Researcher: A loop aspartate stands out on this target, dihydrodipicolinate reductase from Roseobacteraceae, because CDR1 and CDR2 of the nanobody binder converge on it.

The target sequence is: MPKTLFSTTLALMLLTTSALAQDFDRIDSEPEFRALALDKTLYLGDTQVTVHDKGAMTVVFKGKEITGTWQWEDGFFCRILKSYSTKADCQLWEYDGTDFRIARDKGNGQAFVYTVQPE

The starting nanobody is: QVQLVESGGALVQPGGSLRLSCAASGFLVSSNNVRWYRQAPGKEREWVAGIRRKGGTTSYEDSVKGRFTISRDDARNTVYLQMNSLKPEDTAVYYCAKSSEESRINTEYYWGQGTQVTVSS

The predicted pose of the binder on its target:
């Protein structure tokens, strides 16, 4: 009676469904990033992010507007928010056809899903 | 095993049209993101257009927007690039690609062999 195989099979099916449900895929070039994201306001709760042309960006956080700069480096969106840090955060940006998933520290840090419409 | 085979490249005059095909095997085009890239002599390979599995959402690099159309035929498991109003600067080897999906951070692609498009009078 294969008790451990039955439990393993169920766990593997859950893992496979999770992999098949992943619709997010990396934006890996600046032209693609610009085509998908430029001048769109992205929302996560009360936080808003807008990436502008010419390396400018705006974040609204807790009702305060924060300006920053960005550049595309080696497949990452690297930005500095002037009032918060002099260090760049290089982020992995993914797109699922509707929404963006943004992960800090070149994808190794915290990830959040931003929508193109407010909640 | 994943394979992509491009075809349809040719010599055309400026203002002409071409339709490129990317025949896929080893995966479903309906369940994967597929991208077109191009590489002109002495230049880096650059993204041209993409079609995403979710909703079939299409996107285009600025210089081809309005002239090129990416589409897919799920029954033939093929992705197309319709290229209209061709210009000499569109001359390149055109490749289709899909990600391996083995790493989110260090994305590797499966590439086709490419098909040559030459726009010259």
């Amino acid at each position: 009676m294969p008790k451990t195989l039955f439990s393993t099979t169920l766990a593997l099916m859950l893992l496979t469904t999770s992999a098949l449900a992943q619709d997010f895929d990396r934006i890996d070039s600046e032209p693609e990033f610009r085509a998908l994201a430029l001048d769109k306001t992205l929302y996560l709760g009360d936080t808003q992010v807008t990436v502008h042309d010419k390396g400018a960006m705006t974040v609204v956080f807790k009702g305060k507007e924060i300006t920053g700069t960005w550049q595309w480096e080696d497949g990452f969106f690297c930005r500095i928010l002037k009032s918060y840090s002099t260090k760049a955060d290089c982020q992995l940006w993914e797109y699922d056809g509707t929404d963006f998933r943004i992960a800090r520290d070149k994808g190794n840090g915290q990830a959040f899903v931003y929508t193109v419409q407010p909640e | 095993q994943v394979q992509l085979v491009e075809s349809g490249g040719a010599l055309v005059q400026p203002g002409g049209s071409l339709r490129l095909s990317c025949a896929a095997s080893g995966f479903l085009v309906s369940s994967n993101n597929v991208r077109w890239y191009r590489q002109a002599p002495g230049k880096e390979r650059e993204w041209v257009a993409g079609i995403r599995r979710k909703g079939g959402t299409t996107s285009y690099e600025d210089s081809v927007k309005g002239r090129f159309t990416i589409s897919r035929d799920d029954a033939r498991n093929t992705v197309y690039l319709q290229m209209n109003s061709l210009k000499p600067e569109d001359t390149a080897v055109y490749y289709c690609a899909k990600s391996s999906e083995e790493s989110r951070i260090n994305t590797e692609y499966y590439w086709g062999q490419g098909t040559q498009v030459t726009v010259s009078s």

What surrounds that aspartate?

Modeller: It is the target's D25, part of an acidic surface with D23, D28, E32, E94 and D96. All structures and binding changes here are computed predictions, with nothing measured in a lab. Each candidate makes a swap in the parent, the best binder so far, and only a swap predicted to improve on it is carried forward.

Researcher: Which direction does binding move with R53Y, in CDR2?

Modeller: It is predicted to stay flat. The arginine forms a salt bridge with target D23 and a hydrogen bond to the Q22 backbone. Tyrosine instead hydrogen-bonds to D23 and rests against target A21, Q22 and D23, apparently an even trade.

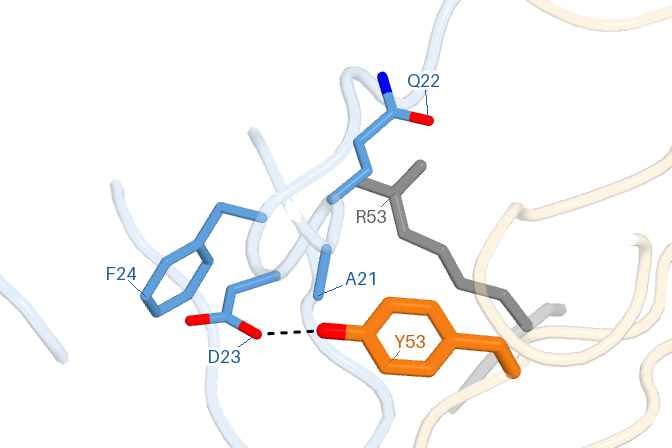
R53Y is shown with target A21, Q22, D23 and F24, the old side chain in gray, the new one in orange and target residues in blue. Dashes in these pictures mark polar contacts in a single prediction; only those that persist from model to model count as bonds in the text.

Researcher: Is Y109K, in CDR3, likely to harm binding?

Modeller: No, the prediction is neutral. Tyrosine lies against target D28 and hydrogen-bonds to it, whereas lysine makes a salt bridge. The binder's framework Y37 loses its own hydrogen bond to D28, which may offset the charge pairing.

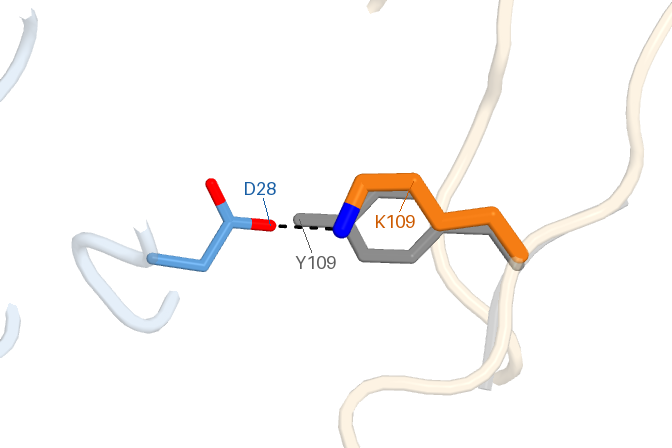
Y109K is shown beside target D28.

Researcher: Consider T107N, also in CDR3. Does it raise, lower or preserve binding?

Modeller: It preserves predicted binding. Threonine only grazes target R26, while asparagine meets target D28 and hydrogen-bonds to it. An amide suits a carboxylate, but the added contact brings no clear benefit.

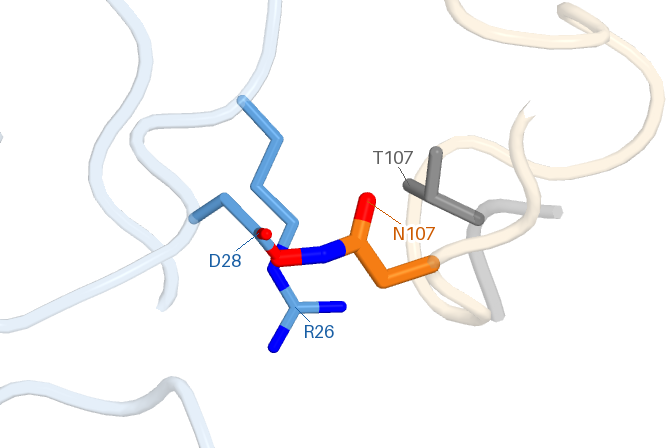
T107N is shown with target R26 and D28.

Researcher: Does R104Y weaken the interaction?

Modeller: Yes, the modelled interaction is far weaker. This CDR3 arginine lies against target E94, forms a salt bridge with it and hydrogen-bonds to the G107 backbone, despite the target's positive R101 nearby. The tyrosine candidate cannot be placed reliably, so blaming the lost charge is an inference.

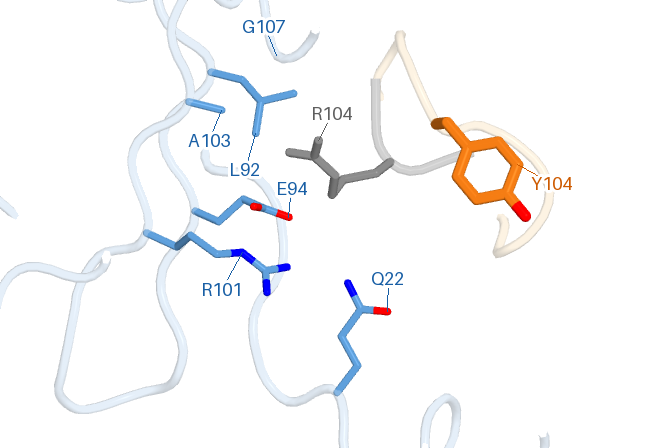
R104Y is laid onto the parent's pose, with target Q22, L92, E94, R101, A103 and G107.

Researcher: Would you keep S99E or drop it?

Modeller: Drop it; predicted binding suffers badly. The CDR3 serine just brushes target D25. No dependable arrangement emerges with glutamate, but a negative charge so close to that aspartate would plausibly be repelled.

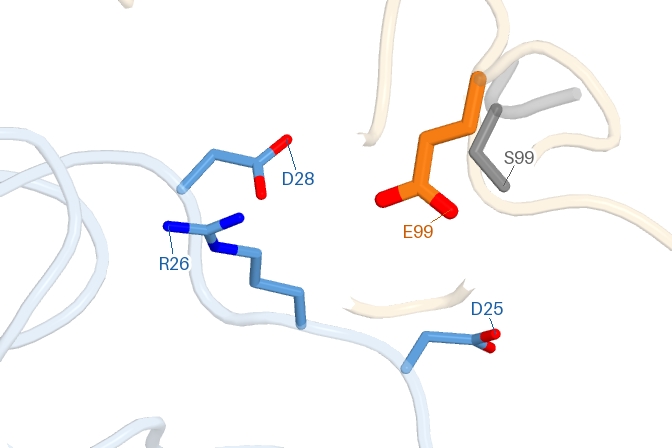
S99E is shown with target D25, R26 and D28.

Researcher: Does T57W strengthen the binder's hold?

Modeller: No, binding is expected to get weaker. In CDR2, threonine hydrogen-bonds to the backbone of target G97. Tryptophan leans on that glycine without the bond, suggesting that this loop suits a small polar group better than a bulky ring.

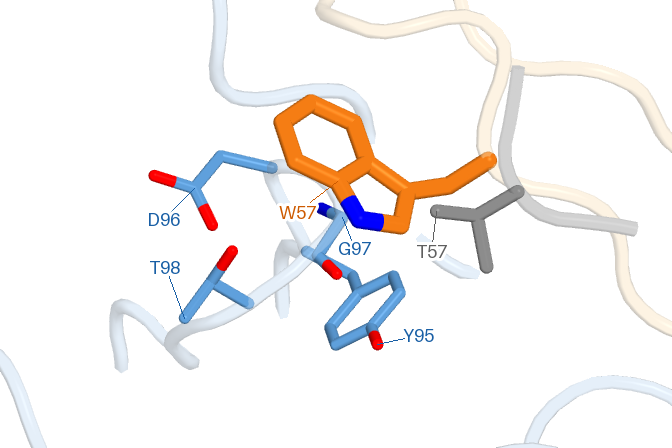
T57W is shown with target Y95, D96, G97 and T98.

Researcher: Which way does binding move with R35D?

Modeller: Sharply downward, in the prediction. This CDR1 arginine forms salt bridges with target D25 and E32 and a hydrogen bond to the R26 backbone. The aspartate candidate has no trustworthy placement; reversing the charge probably turns attraction into repulsion.

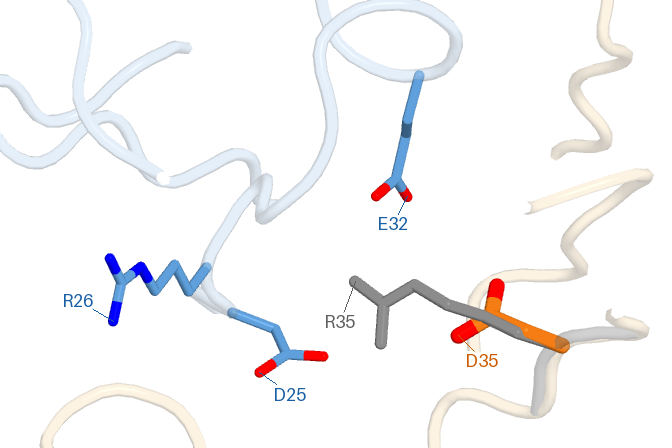
R35D is laid onto the parent's pose, with target D25, R26 and E32.

Researcher: Is R104T likely to be harmful?

Modeller: Yes, it is predicted to be very harmful, and the complex becomes too uncertain to read. Threonine is neutral and short, so it cannot replace the salt bridge to target E94 and probably cannot reach the G107 backbone.

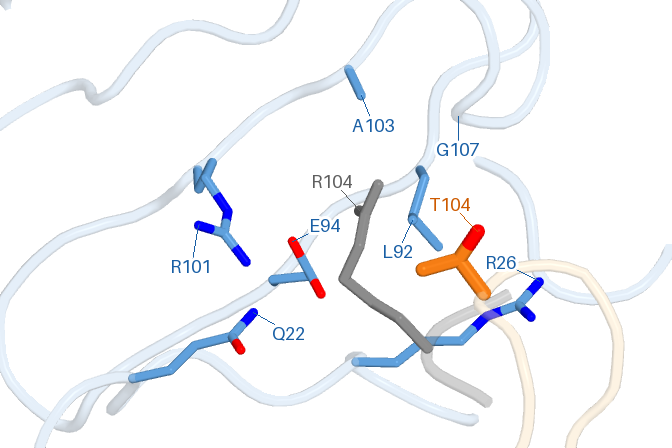
R104T is shown with target Q22, R26, L92, E94, R101, A103 and G107.

Researcher: Take T107E. Does it raise, lower or preserve binding?

Modeller: It lowers computed binding. Where threonine skims target R26, glutamate presses against the like-charged D28. The binder's R35 and R52 lose their salt bridges to target D25, although R35 gains D28 and binder R53 picks up D25. Since neutral asparagine is tolerated here, charge is the likely problem.

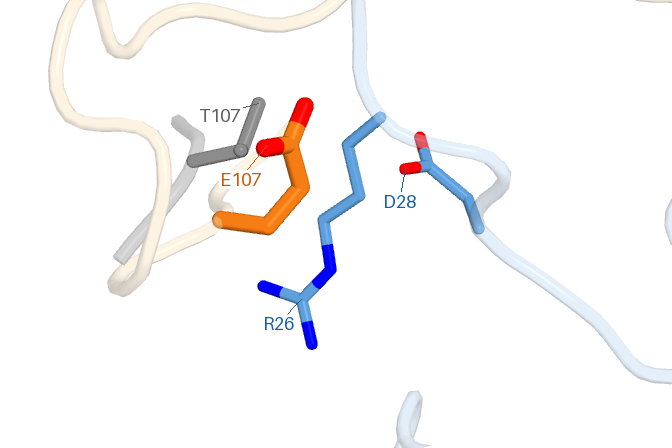
T107E is shown with target R26 and D28.

Researcher: Does R104N weaken the interaction?

Modeller: Yes, greatly, according to the prediction, which settles on no reliable pose. Asparagine can donate hydrogen bonds but offers target E94 no opposite charge. With aromatic, hydroxyl and amide replacements all faring badly, this position seems to need arginine's charge and reach.

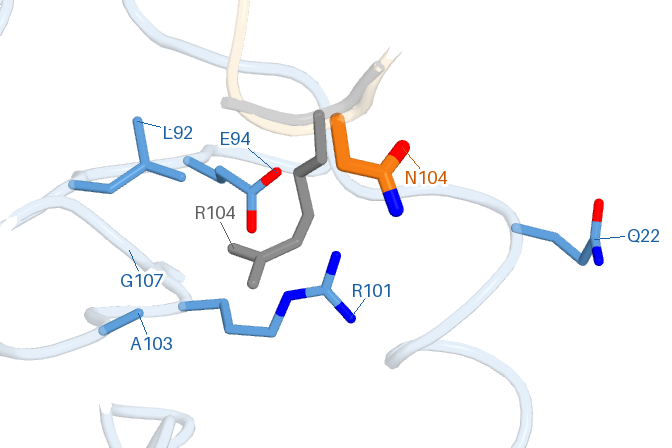
R104N is shown with target Q22, L92, E94, R101, A103 and G107.

Researcher: Would you keep or drop R35K?

Modeller: Either way; predicted binding hardly shifts, so the parent retains arginine. Lysine gives up target D25 but keeps the salt bridge to E32 and the hydrogen bond to the R26 backbone. Set beside R35D, this suggests that positive charge matters more than which basic residue supplies it.

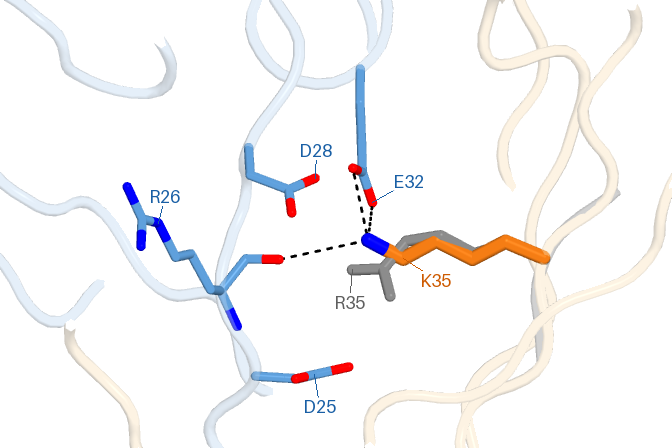
R35K is shown with target D25, R26, D28 and E32.

Researcher: Does K54Y, in CDR2, strengthen the hold?

Modeller: No, modelled binding stays roughly where it is. Lysine forms a salt bridge with target D96, while tyrosine only skirts Q22, D23, D96 and G97. Salt bridges around target D25 and D28 also rearrange, and binder S59 settles against target L36. The D96 pairing appears dispensable.

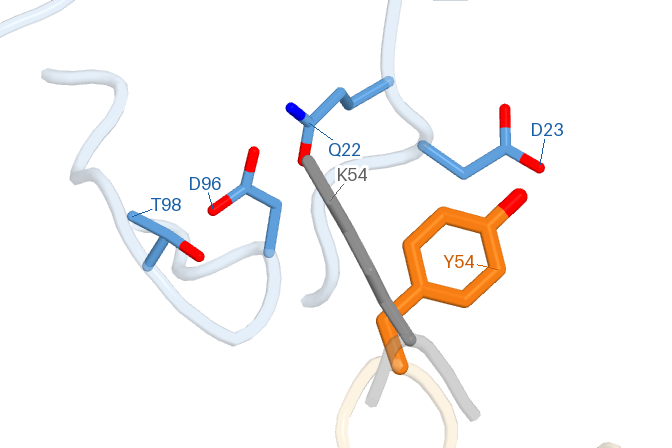
K54Y is shown with target Q22, D23, D96 and T98.

Researcher: Which direction does binding take with E101K, in CDR3?

Modeller: Upward, as predicted, and this candidate becomes the parent. Neither side chain has a lasting target contact, and binder Y37 and T57 lose their hydrogen bonds to target D28 and G97, so contacts don't explain the gain. Replacing a negative charge with a positive one may improve longer-range attraction to the acidic surface.

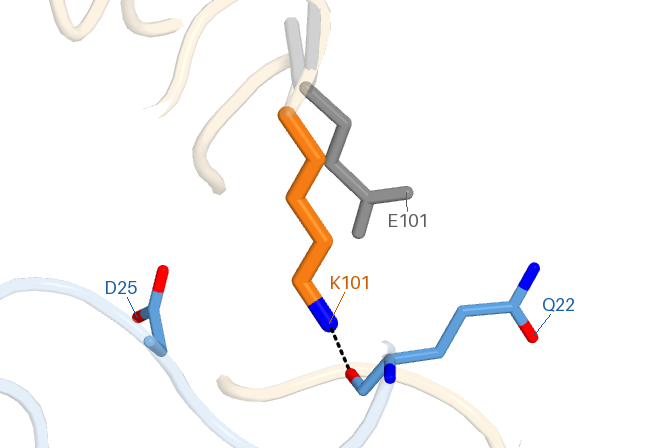
E101K is shown with target Q22 and D25.

Researcher: Is N33R, in CDR1, likely to hurt binding?

Modeller: Yes, a large loss is expected. Asparagine hydrogen-bonds to target D25. Arginine merely lies against it and pairs with target E32, while binder R35 loses its salt bridge to D25. The longer side chain may disturb its neighbour, so adding positive charge is not enough in itself.

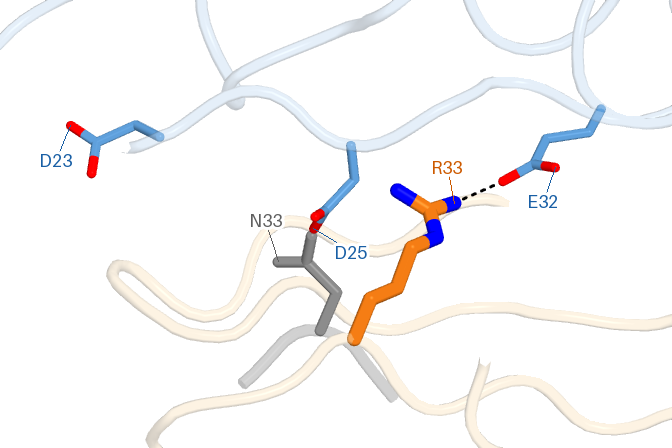
N33R is shown with target D23, D25 and E32.

Researcher: Consider E108K. Is binding raised, lowered or preserved?

Modeller: Preserved, in the prediction. Neither residue at this CDR3 position touches the target consistently. The same reversal helps at binder position 101, so any benefit from charge seems to depend on location.

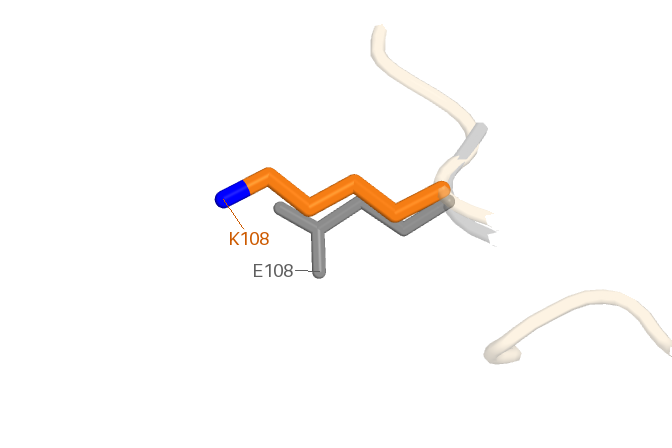
E108K is shown with no target residue close enough to draw.

Researcher: Does S99R weaken the interaction?

Modeller: No, the modelled interaction tightens, and S99R joins E101K in the parent. Serine by now hydrogen-bonds to target D25; arginine makes that a salt bridge, and binder T107 comes to rest on target R26. Together with S99E, this suggests that the position responds directly to D25's negative charge.

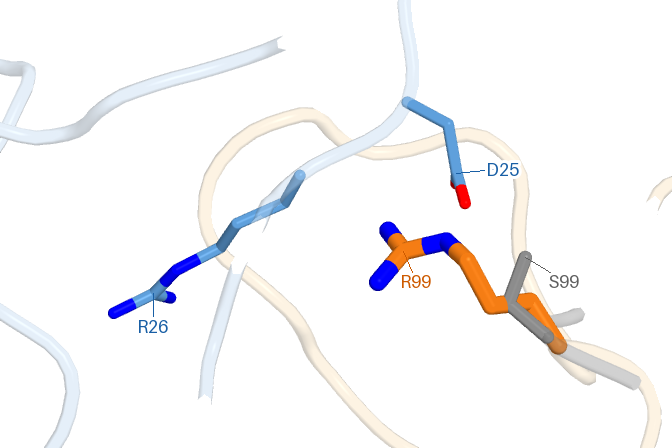
S99R is shown with target D25 and R26.

Researcher: Would you keep R53A or drop it?

Modeller: Either would do; computed binding is about the same, and the parent stands. Alanine abandons the salt bridge to target D23 and makes no stable contact, while binder R52 gains contact with target G97. As with R53Y, the charge pairing seems to contribute little.

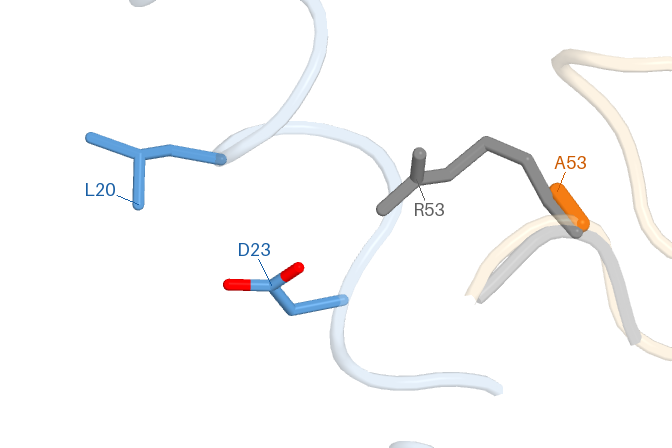
R53A is shown with target L20 and D23.

Researcher: Does R52M, in CDR2, strengthen the hold?

Modeller: Yes, it strengthens predicted binding and is carried forward. In the parent, arginine no longer has its starting salt bridges; it lies on target Y95 and D96 and hydrogen-bonds to the Y95 backbone. Methionine loses that bond but fits along Y95, D96 and G97, and binder T57 regains its hydrogen bond to the G97 backbone. A flexible nonpolar chain may suit what is now mainly a packing role.

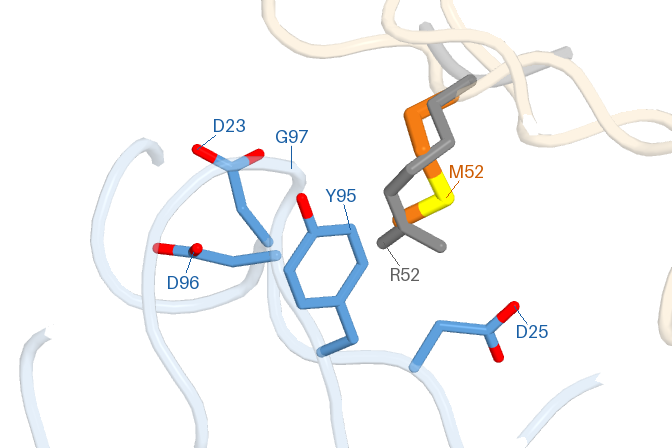
R52M is shown with target D23, D25, Y95, D96 and G97.

Researcher: Where does binding move with Y109R?

Modeller: Essentially nowhere, in the prediction, so tyrosine stays. Arginine replaces the hydrogen bond to target D28 with a salt bridge. However, binder R99, which in this parent also engages D28 and the target's R26 backbone, loses those contacts. The arginines may be competing for the same aspartate.

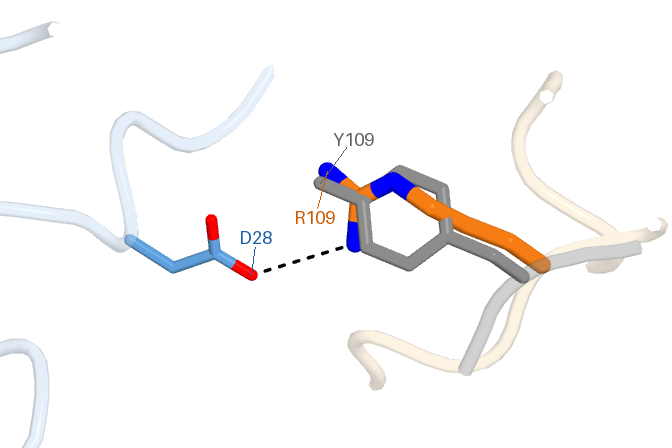
Y109R is shown beside target D28.

Researcher: Which design comes out best overall?

Modeller: E101K/S99R/R52M, which has a confidently modelled interface and is predicted to bind far better than the start.

Its sequence is: QVQLVESGGALVQPGGSLRLSCAASGFLVSSNNVRWYRQAPGKEREWVAGIMRKGGTTSYEDSVKGRFTISRDDARNTVYLQMNSLKPEDTAVYYCAKRSKESRINTEYYWGQGTQVTVSS

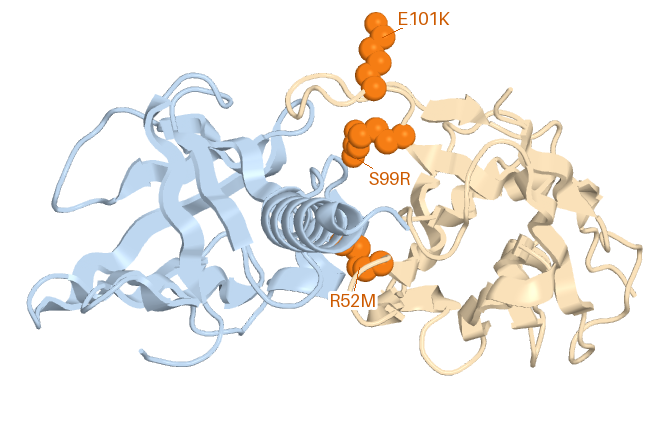
The whole final complex is shown with the target in pale blue, the binder in pale orange and the side chains of E101K/S99R/R52M as orange spheres.

Researcher: What does this target want from a binder?

Modeller: The predictions favor well-placed positive side chains: binder R104 against target E94, arginine or lysine at binder 35 against target E32, and binder R99 against target D25 and D28. Lysine is also preferred to glutamate at binder 101, even without a steady contact.

Around those charges, they favor neutral residues that fit. Binder N33 hydrogen-bonds to target D25, binder T57 to the target's G97 backbone, and binder M52 lies along target Y95 to G97, at least once K101 and R99 are present. Binder positions 53, 54, 108 and 109 tolerate the swaps tried, and a salt bridge from 109 brings no predicted gain.

On the binder, the predictions argue against acidic residues at 35, 99 and 107, neutral replacements at 104, tryptophan at 57 and arginine at 33.